The target is a 2'-5' RNA ligase family protein from Marinicaulis.

Target sequence: MTGHEGKRFNLFFALFPDQAAPDKIQALAAQLQNAHHLAGKPFVADRFHVSLQNLDRYECVPNEVVDSAGKAAAHLQQDSFDLTLDRAQSFSRGPGGCPLVLLPGDGVEALCEFHRNLGAALKREGLGRFAAFDFTPHLTLLYGDRLVEEHPVSPISWRVTEFSLVLSHVGQTRYDILGQWPLDEGAG

Starting nanobody, numbered sequentially along the chain: QVQLVESGGGLVQPGGSLRLSCAASGSTSSINQNGWYRQAPGKQRELVAHIFPLGIITYADSVKGRFTISRDNAKNTVYLQMNSLKPEDTAVYYCNEYAFRQGSSSGRLYPLSYSWGQGTQVTVSS

Predicted complex (target, then binder):
Amino acid sequence: MTGHEGKRFNLFFALFPDQAAPDKIQALAAQLQNAHHLAGKPFVADRFHVSLQNLDRYECVPNEVVDSAGKAAAHLQQDSFDLTLDRAQSFSRGPGGCPLVLLPGDGVEALCEFHRNLGAALKREGLGRFAAFDFTPHLTLLYGDRLVEEHPVSPISWRVTEFSLVLSHVGQTRYDILGQWPLDEGAG
Amino acid sequence: QVQLVESGGGLVQPGGSLRLSCAASGSTSSINQNGWYRQAPGKQRELVAHIFPLGIITYADSVKGRFTISRDNAKNTVYLQMNSLKPEDTAVYYCNEYAFRQGSSSGRLYPLSYSWGQGTQVTVSS
Repeated sequence: MTGHEGKRFNLFFALFPDQAAPDKIQALAAQLQNAHHLAGKPFVADRFHVSLQNLDRYECVPNEVVDSAGKAAAHLQQDSFDLTLDRAQSFSRGPGGCPLVLLPGDGVEALCEFHRNLGAALKREGLGRFAAFDFTPHLTLLYGDRLVEEHPVSPISWRVTEFSLVLSHVGQTRYDILGQWPLDEGAG
Repeated sequence: QVQLVESGGGLVQPGGSLRLSCAASGSTSSINQNGWYRQAPGKQRELVAHIFPLGIITYADSVKGRFTISRDNAKNTVYLQMNSLKPEDTAVYYCNEYAFRQGSSSGRLYPLSYSWGQGTQVTVSS
């Protein structure tokens, strides 16, 4: 979220909404911004994501961490699943403002299982220091200037079929996707 | 449709070498993630080596220093040079390719195809 002097890169695993959902999410973000009179611009559609595991910040691309993370991802077996975002709220004010987020309904159990399985895979590759037990899955829309209480929204759904290792450039809007892995086809 | 064909497998004595090839046919993207995996009987498929879209290469600990992955873009072929082979390297070796296009505004990768080869047997035996 925030940048630090000298640490120009964030590394994390994430999943991205599919082709139809990003535009729906962006439209909803604009509606919520107007309805709640929020400052702060919604993210561009193809930057919306749900973070799965944070792998910290770095001054230089951390090749050793990327290597181990890639091994963890390559061996992860996780079925594809449907995910629905159906509530909005703000999280508490931080350095960048109050994040306005969407929260999952249907599919949240599968998403939490995914987070745990990825954490276990990271642990097996020597990256256990990043495996968090607390997980509040969410998709950030914008950083606003006031808190919005939790309320329902028109549901937005997609099928989660892949996940990515993302390198974010602090202070820029660009992601580099270092690797991407498909989920198993599973029962639909 | 992309098809991947492995070749170069066979029977070799411990300490020997083999070079596996993975030839791609069909329309492919210039942004690819390529890998070699192996599966011994009764075991889960495991990563051997990977080339990520931005060129980072990863090796399993068990093969590091002995195996080398490389890609010849002109031939659409990925190689696995396997030196100092051990009996525990015995497996069916599979190549794969995940092909992408890149989004215009974010650098996000969108899948175009995900393909596996049919496998080639490598047997390391006295």

All structures here are computed, and each swap's effect is inferred from them rather than measured.

## Mutant 1: positions 56 and 114

How do Ile56Leu and Tyr114Arg together change the nanobody's affinity for the target?

Prediction: They probably lower it sharply. The starting design, our running best, rests Ile56 against target Val66 and Tyr114 against target Pro182. The mutant has no reliable modelled placement, and the two swaps' effects cannot be separated.

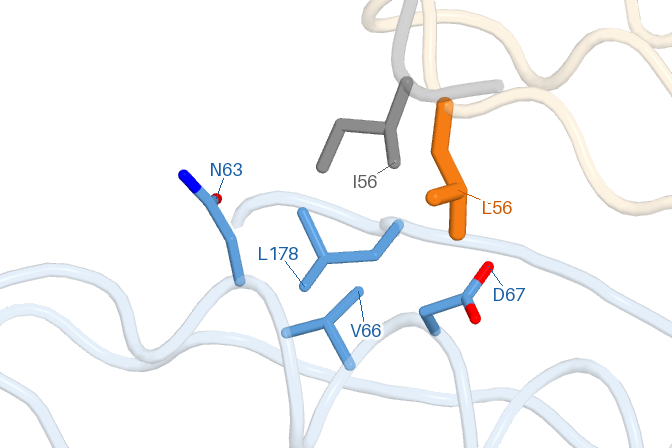
Ile56Leu near target Asn63, Val66, Asp67 and Leu178, with the old side chain gray, the new one orange and target residues blue. These views use one predicted model apiece and draw its polar contacts as dashes; the text follows the consensus of the predictions, so the two can differ.

## Mutant 2: positions 50 and 114

With His50Gly and Tyr114Asn, does the binder become less sticky?

Prediction: Yes, far less. His50 only grazes target Trp181, while Tyr114 lies against Pro182. With both rings gone, no convincing complex emerges, and either loss could be responsible.

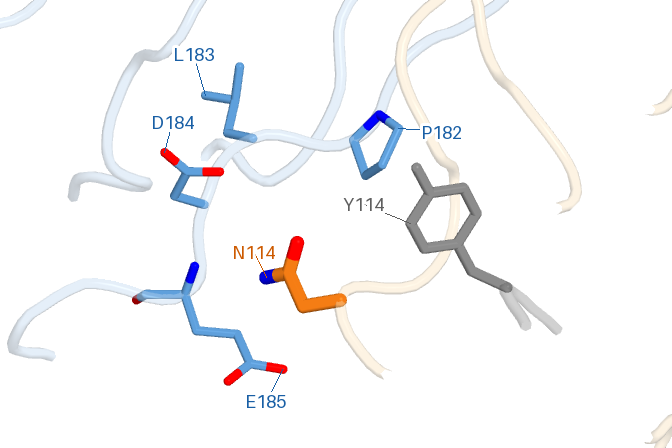
Tyr114Asn, overlaid on the earlier design's pose, near target Pro182, Leu183, Asp184 and Glu185.

## Mutant 3: position 114

Is binding preserved, improved or reduced following Tyr114Ser?

Prediction: Greatly reduced. This swap alone leaves the binder's placement uncertain. Aromatic rings stack well on proline, and serine is probably too small and polar to cover target Pro182.

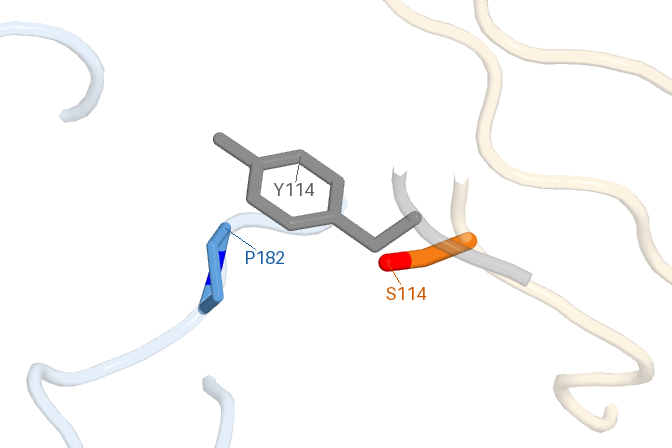
Tyr114Ser beside target Pro182.

## Mutant 4: position 58

Does Thr58Ile strengthen or weaken the complex?

Prediction: It strengthens it. Thr58, in CDR2, hydrogen-bonds to target Asp67 and leans on Asp67 and Lys71. Isoleucine gives up the bond but keeps that packing and also reaches Gly70. Glycine leaves an open patch on a helix, and covering it with a nonpolar side chain seems worth more than the bond. This becomes the running best.

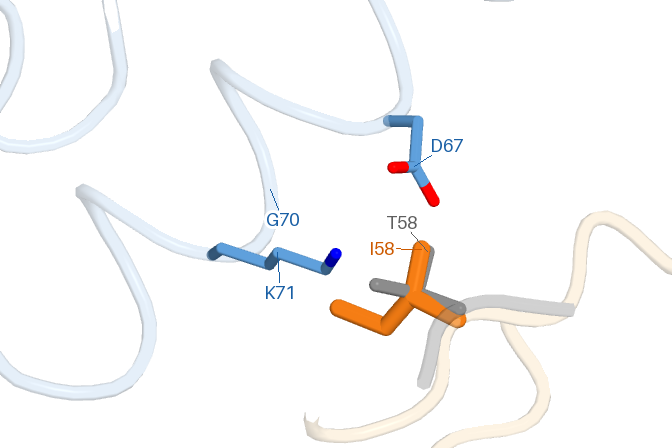
Thr58Ile beside target Asp67, Gly70 and Lys71.

## Mutant 5: position 54

What does Leu54His do to affinity?

Prediction: It probably lowers it. Leu54 sits against Asp176 on a target strand. Histidine keeps that contact, adds Leu178 and hydrogen-bonds to the backbone of Ile177. These gains don't explain the drop, though partly burying a polar ring may carry a cost.

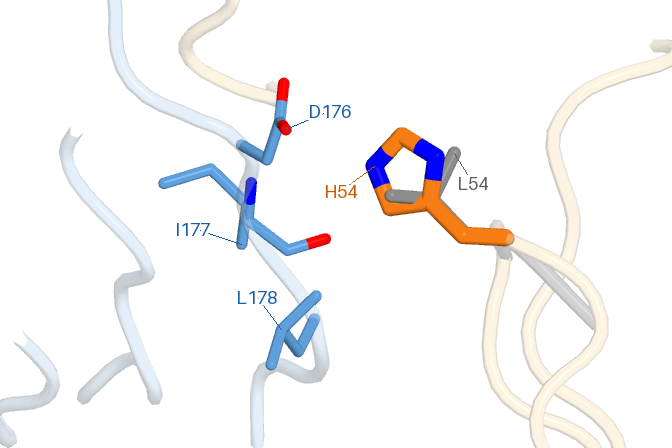
Leu54His beside target Asp176, Ile177 and Leu178.

## Mutant 6: position 108

Does Arg108Val make the binder less sticky?

Prediction: Yes, much less. Arg108, in CDR3, lies against target Phe16 and hydrogen-bonds to the backbone of Pro17. Valine is short and has no side-chain donor, which may be why the mutant finds no dependable fit.

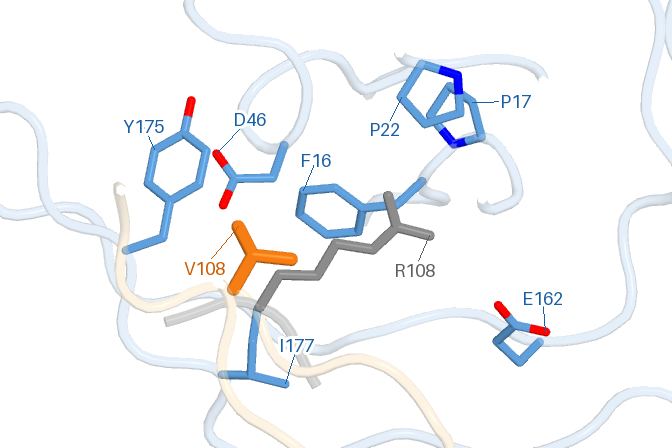
Arg108Val near target Phe16, Pro17, Asp46, Tyr175 and Ile177.

## Mutant 7: positions 58 and 103

Do Ile58Phe and Gly103Asp preserve, improve or reduce binding?

Prediction: They reduce it greatly. Ile58 fits against the target helix and Gly103 brushes target Asp46, but the mutant cannot be placed with confidence. Phenylalanine might crowd the helix, or aspartate might repel Asp46; the pair cannot tell us which.

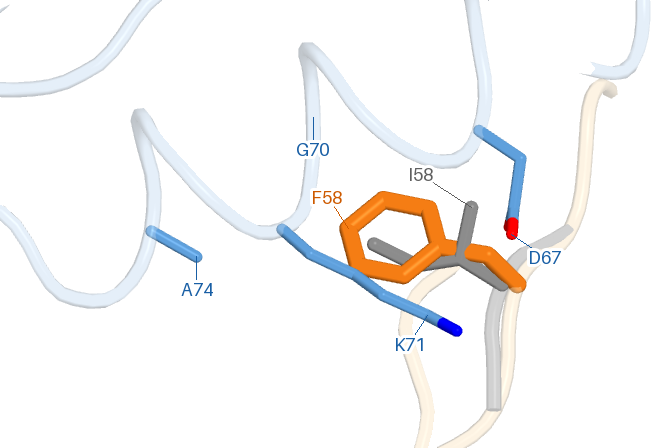
Ile58Phe near target Asp67, Gly70, Lys71 and Ala74.

## Mutant 8: position 54

Is the complex stronger or weaker with Leu54Ala?

Prediction: Neither, by much. Alanine loses leucine's contact with target Asp176, and binder Leu47 slips off target His75. Leu54's packing apparently contributes little, even though histidine is unwelcome here. The running best keeps leucine.

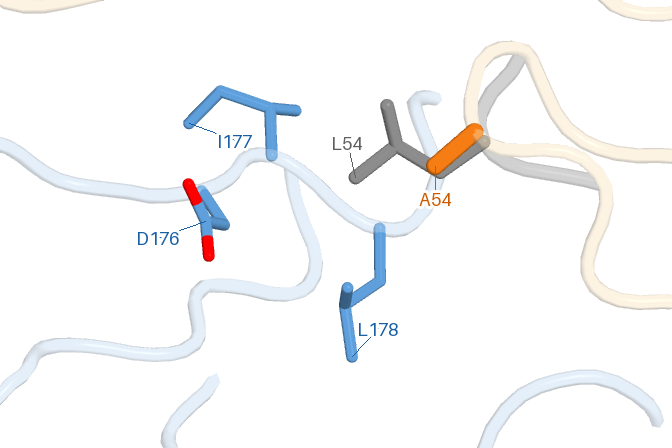
Leu54Ala near target Asp176, Ile177 and Leu178.

## Mutant 9: position 57

How does Ile57Thr change affinity?

Prediction: It probably leaves it about unchanged. Both side chains only skim target Asp67, so their difference in polarity likely matters little. Ile57 stays.

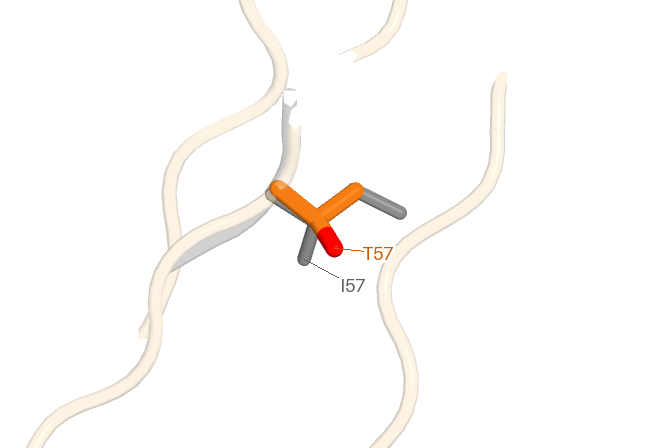
Ile57Thr, with no target residue close enough to draw.

## Mutant 10: position 108

With Arg108Leu, is the binder less sticky?

Prediction: Yes, far less. Leucine reaches further than valine, yet again no trustworthy complex forms. Nonpolar bulk seems a poor substitute for arginine's length, charge and hydrogen bond to the target's Pro17 backbone.

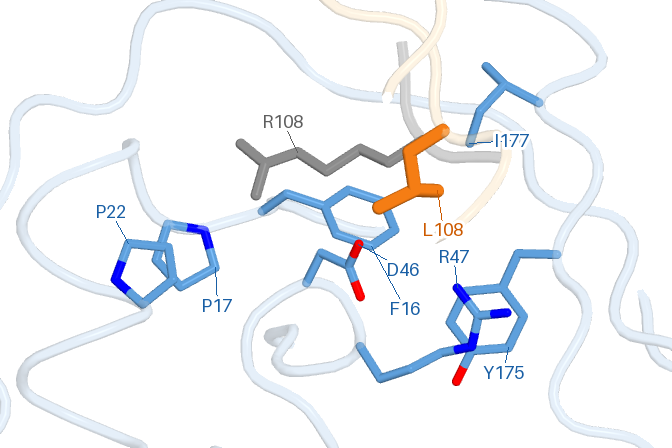
Arg108Leu near target Phe16, Pro17, Asp46, Arg47 and Tyr175.

## Mutant 11: position 110

Is binding preserved, improved or reduced after Tyr110Glu?

Prediction: Greatly reduced. Tyr110 makes only glancing contact with target Asp46, and glutamate makes no lasting contact at all. Its neighbours change too: binder Arg108 now touches Asp46, Ser106 loses its packing on Asp46 and its bond to that residue's backbone, and Leu109 loses its backbone bond to target Gln180. Tyrosine may brace CDR3, or the new negative charge may unsettle the loop near Asp46.

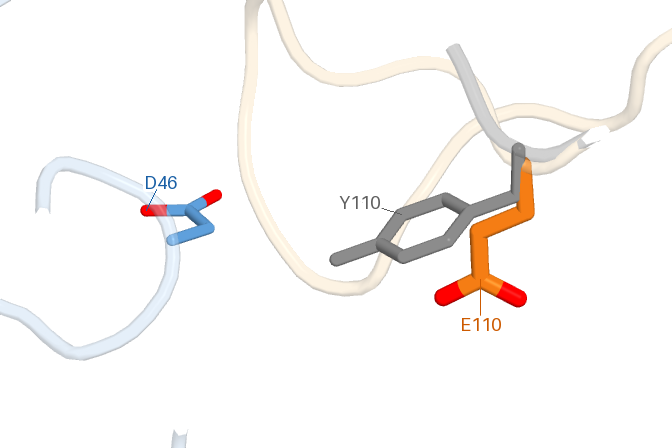
Tyr110Glu near target Asp46.

## Mutant 12: positions 98 and 111

Do Tyr98Gly and Pro111Asp strengthen or weaken the complex?

Prediction: They weaken it severely. Tyr98 spreads across target Gln180, Trp181 and Pro182, while Pro111 lightly meets Glu162 and Gln180. The mutant's position is unresolved. Losing the ring, loosening the loop and putting an acid near Glu162 are all plausible causes.

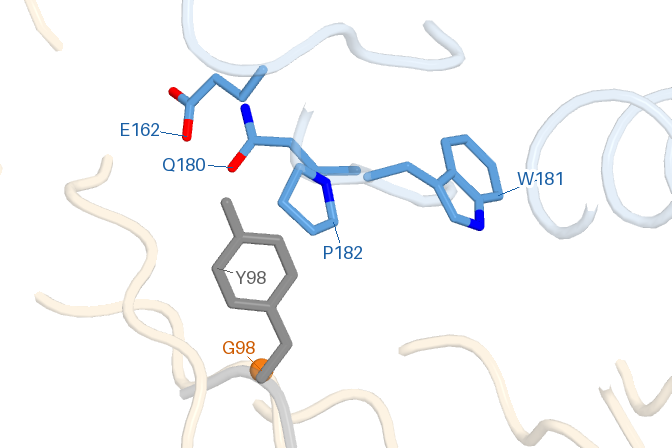
Tyr98Gly near target Glu162, Gln180, Trp181 and Pro182.

## Mutant 13: position 52

What does Phe52Leu do to affinity?

Prediction: It probably raises it. Phe52 touches target Leu178, Gly179 and Trp181, whereas leucine keeps only Leu178. Meanwhile, binder Pro53 settles onto Gly179, and binder Lys64 forms a salt bridge with target Asp67. The smaller side chain may let CDR2 seat more comfortably. This is the new running best.

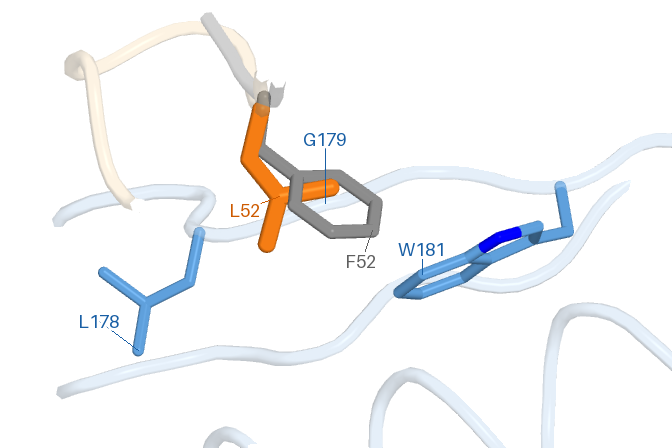
Phe52Leu beside target Leu178, Gly179 and Trp181.

## Mutant 14: position 56

Does the binder become less sticky with Ile56Trp?

Prediction: No, it is about equally sticky. Tryptophan keeps isoleucine's contact with target Val66 and extends to Val61 and Asn63. There seems to be room for a large ring but little reward, so Ile56 stays.

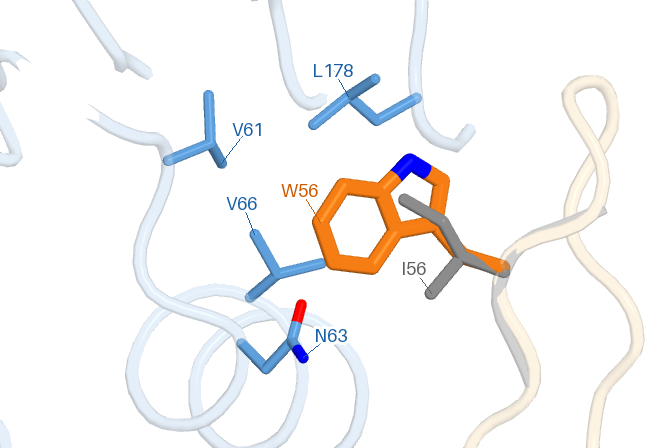
Ile56Trp beside target Val61, Asn63, Val66 and Leu178.

## Mutant 15: position 114

Does Tyr114Asp preserve, improve or reduce binding?

Prediction: It reduces it greatly. Aspartate hardly reaches target Pro182, where tyrosine packs. Binder Pro111 gains contact with target Glu162, but binder Tyr59 loses its backbone hydrogen bond to target Lys71. As with serine, a small polar side chain appears unable to replace the ring.

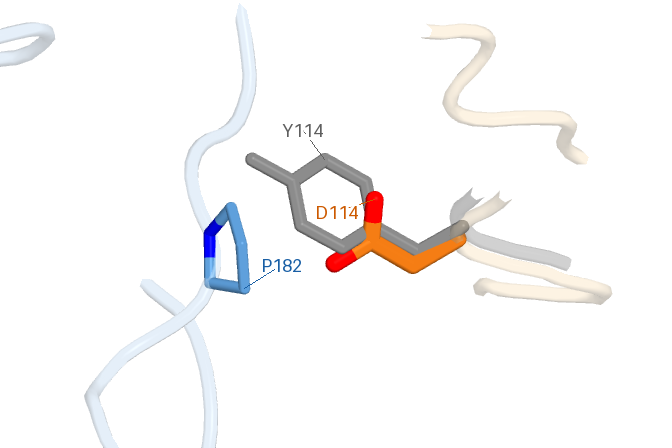
Tyr114Asp beside target Pro182.

## Mutant 16: positions 50 and 104

Do His50Leu and Ser104Pro strengthen or weaken the complex?

Prediction: They strengthen it. His50 grazes target Ala74 and Trp181, and leucine grazes just Trp181. Ser104 has no stable contact, while proline brushes target Asp46. Binder Ser106 gains a backbone hydrogen bond to Asp46, although Leu47 and Pro53 lose their packing on target His75 and Gly179, respectively. Proline may stiffen CDR3, and leucine may suit the nonpolar surroundings, but neither can be credited alone. Both are carried forward.

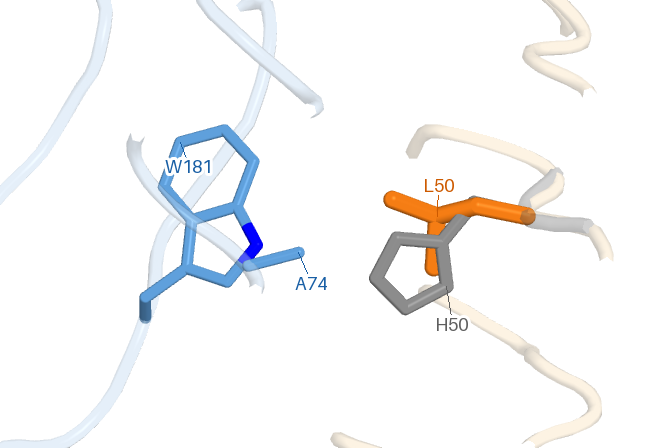
His50Leu near target Ala74 and Trp181.

## What the predictions favor

The best design overall combines His50Leu, Phe52Leu, Thr58Ile and Ser104Pro. It has a confidently modelled interface and is predicted to bind far better than the start.

Final sequence: QVQLVESGGGLVQPGGSLRLSCAASGSTSSINQNGWYRQAPGKQRELVALILPLGIIIYADSVKGRFTISRDNAKNTVYLQMNSLKPEDTAVYYCNEYAFRQGPSSGRLYPLSYSWGQGTQVTVSS

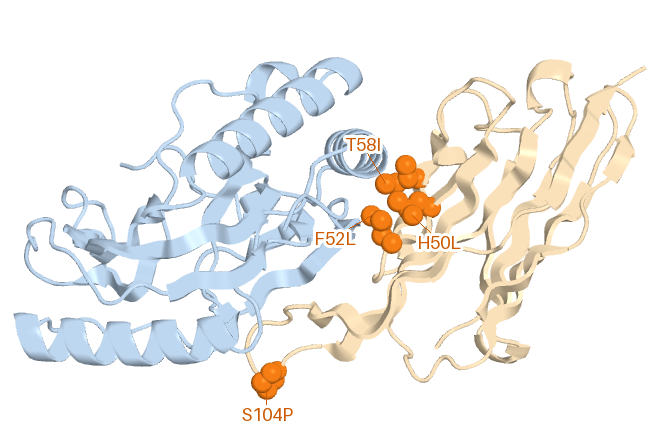
The final complex, with the target pale blue, the binder pale orange and side chains that differ from the start as orange spheres.

In CDR3, the predictions favor tyrosine at 114 against target Pro182, arginine at 108 reaching target Phe16 and Pro17, and tyrosine at 110, which may support the loop. Binder Ser105 and Ser106 hydrogen-bond to target Asp46, and Tyr98 covers target Gln180 to Pro182, though none of these is tested alone.

In CDR2, they favor medium-sized aliphatic side chains: isoleucine at 58 over the target helix at Gly70, and leucine at 52 against target Leu178. Binder positions 56 and 57 look more forgiving, and 54 accepts alanine.

They argue against small polar residues at 114, aliphatic replacements for Arg108, glutamate at 110 and histidine at 54. Extra contacts alone do not guarantee better predicted binding to this target.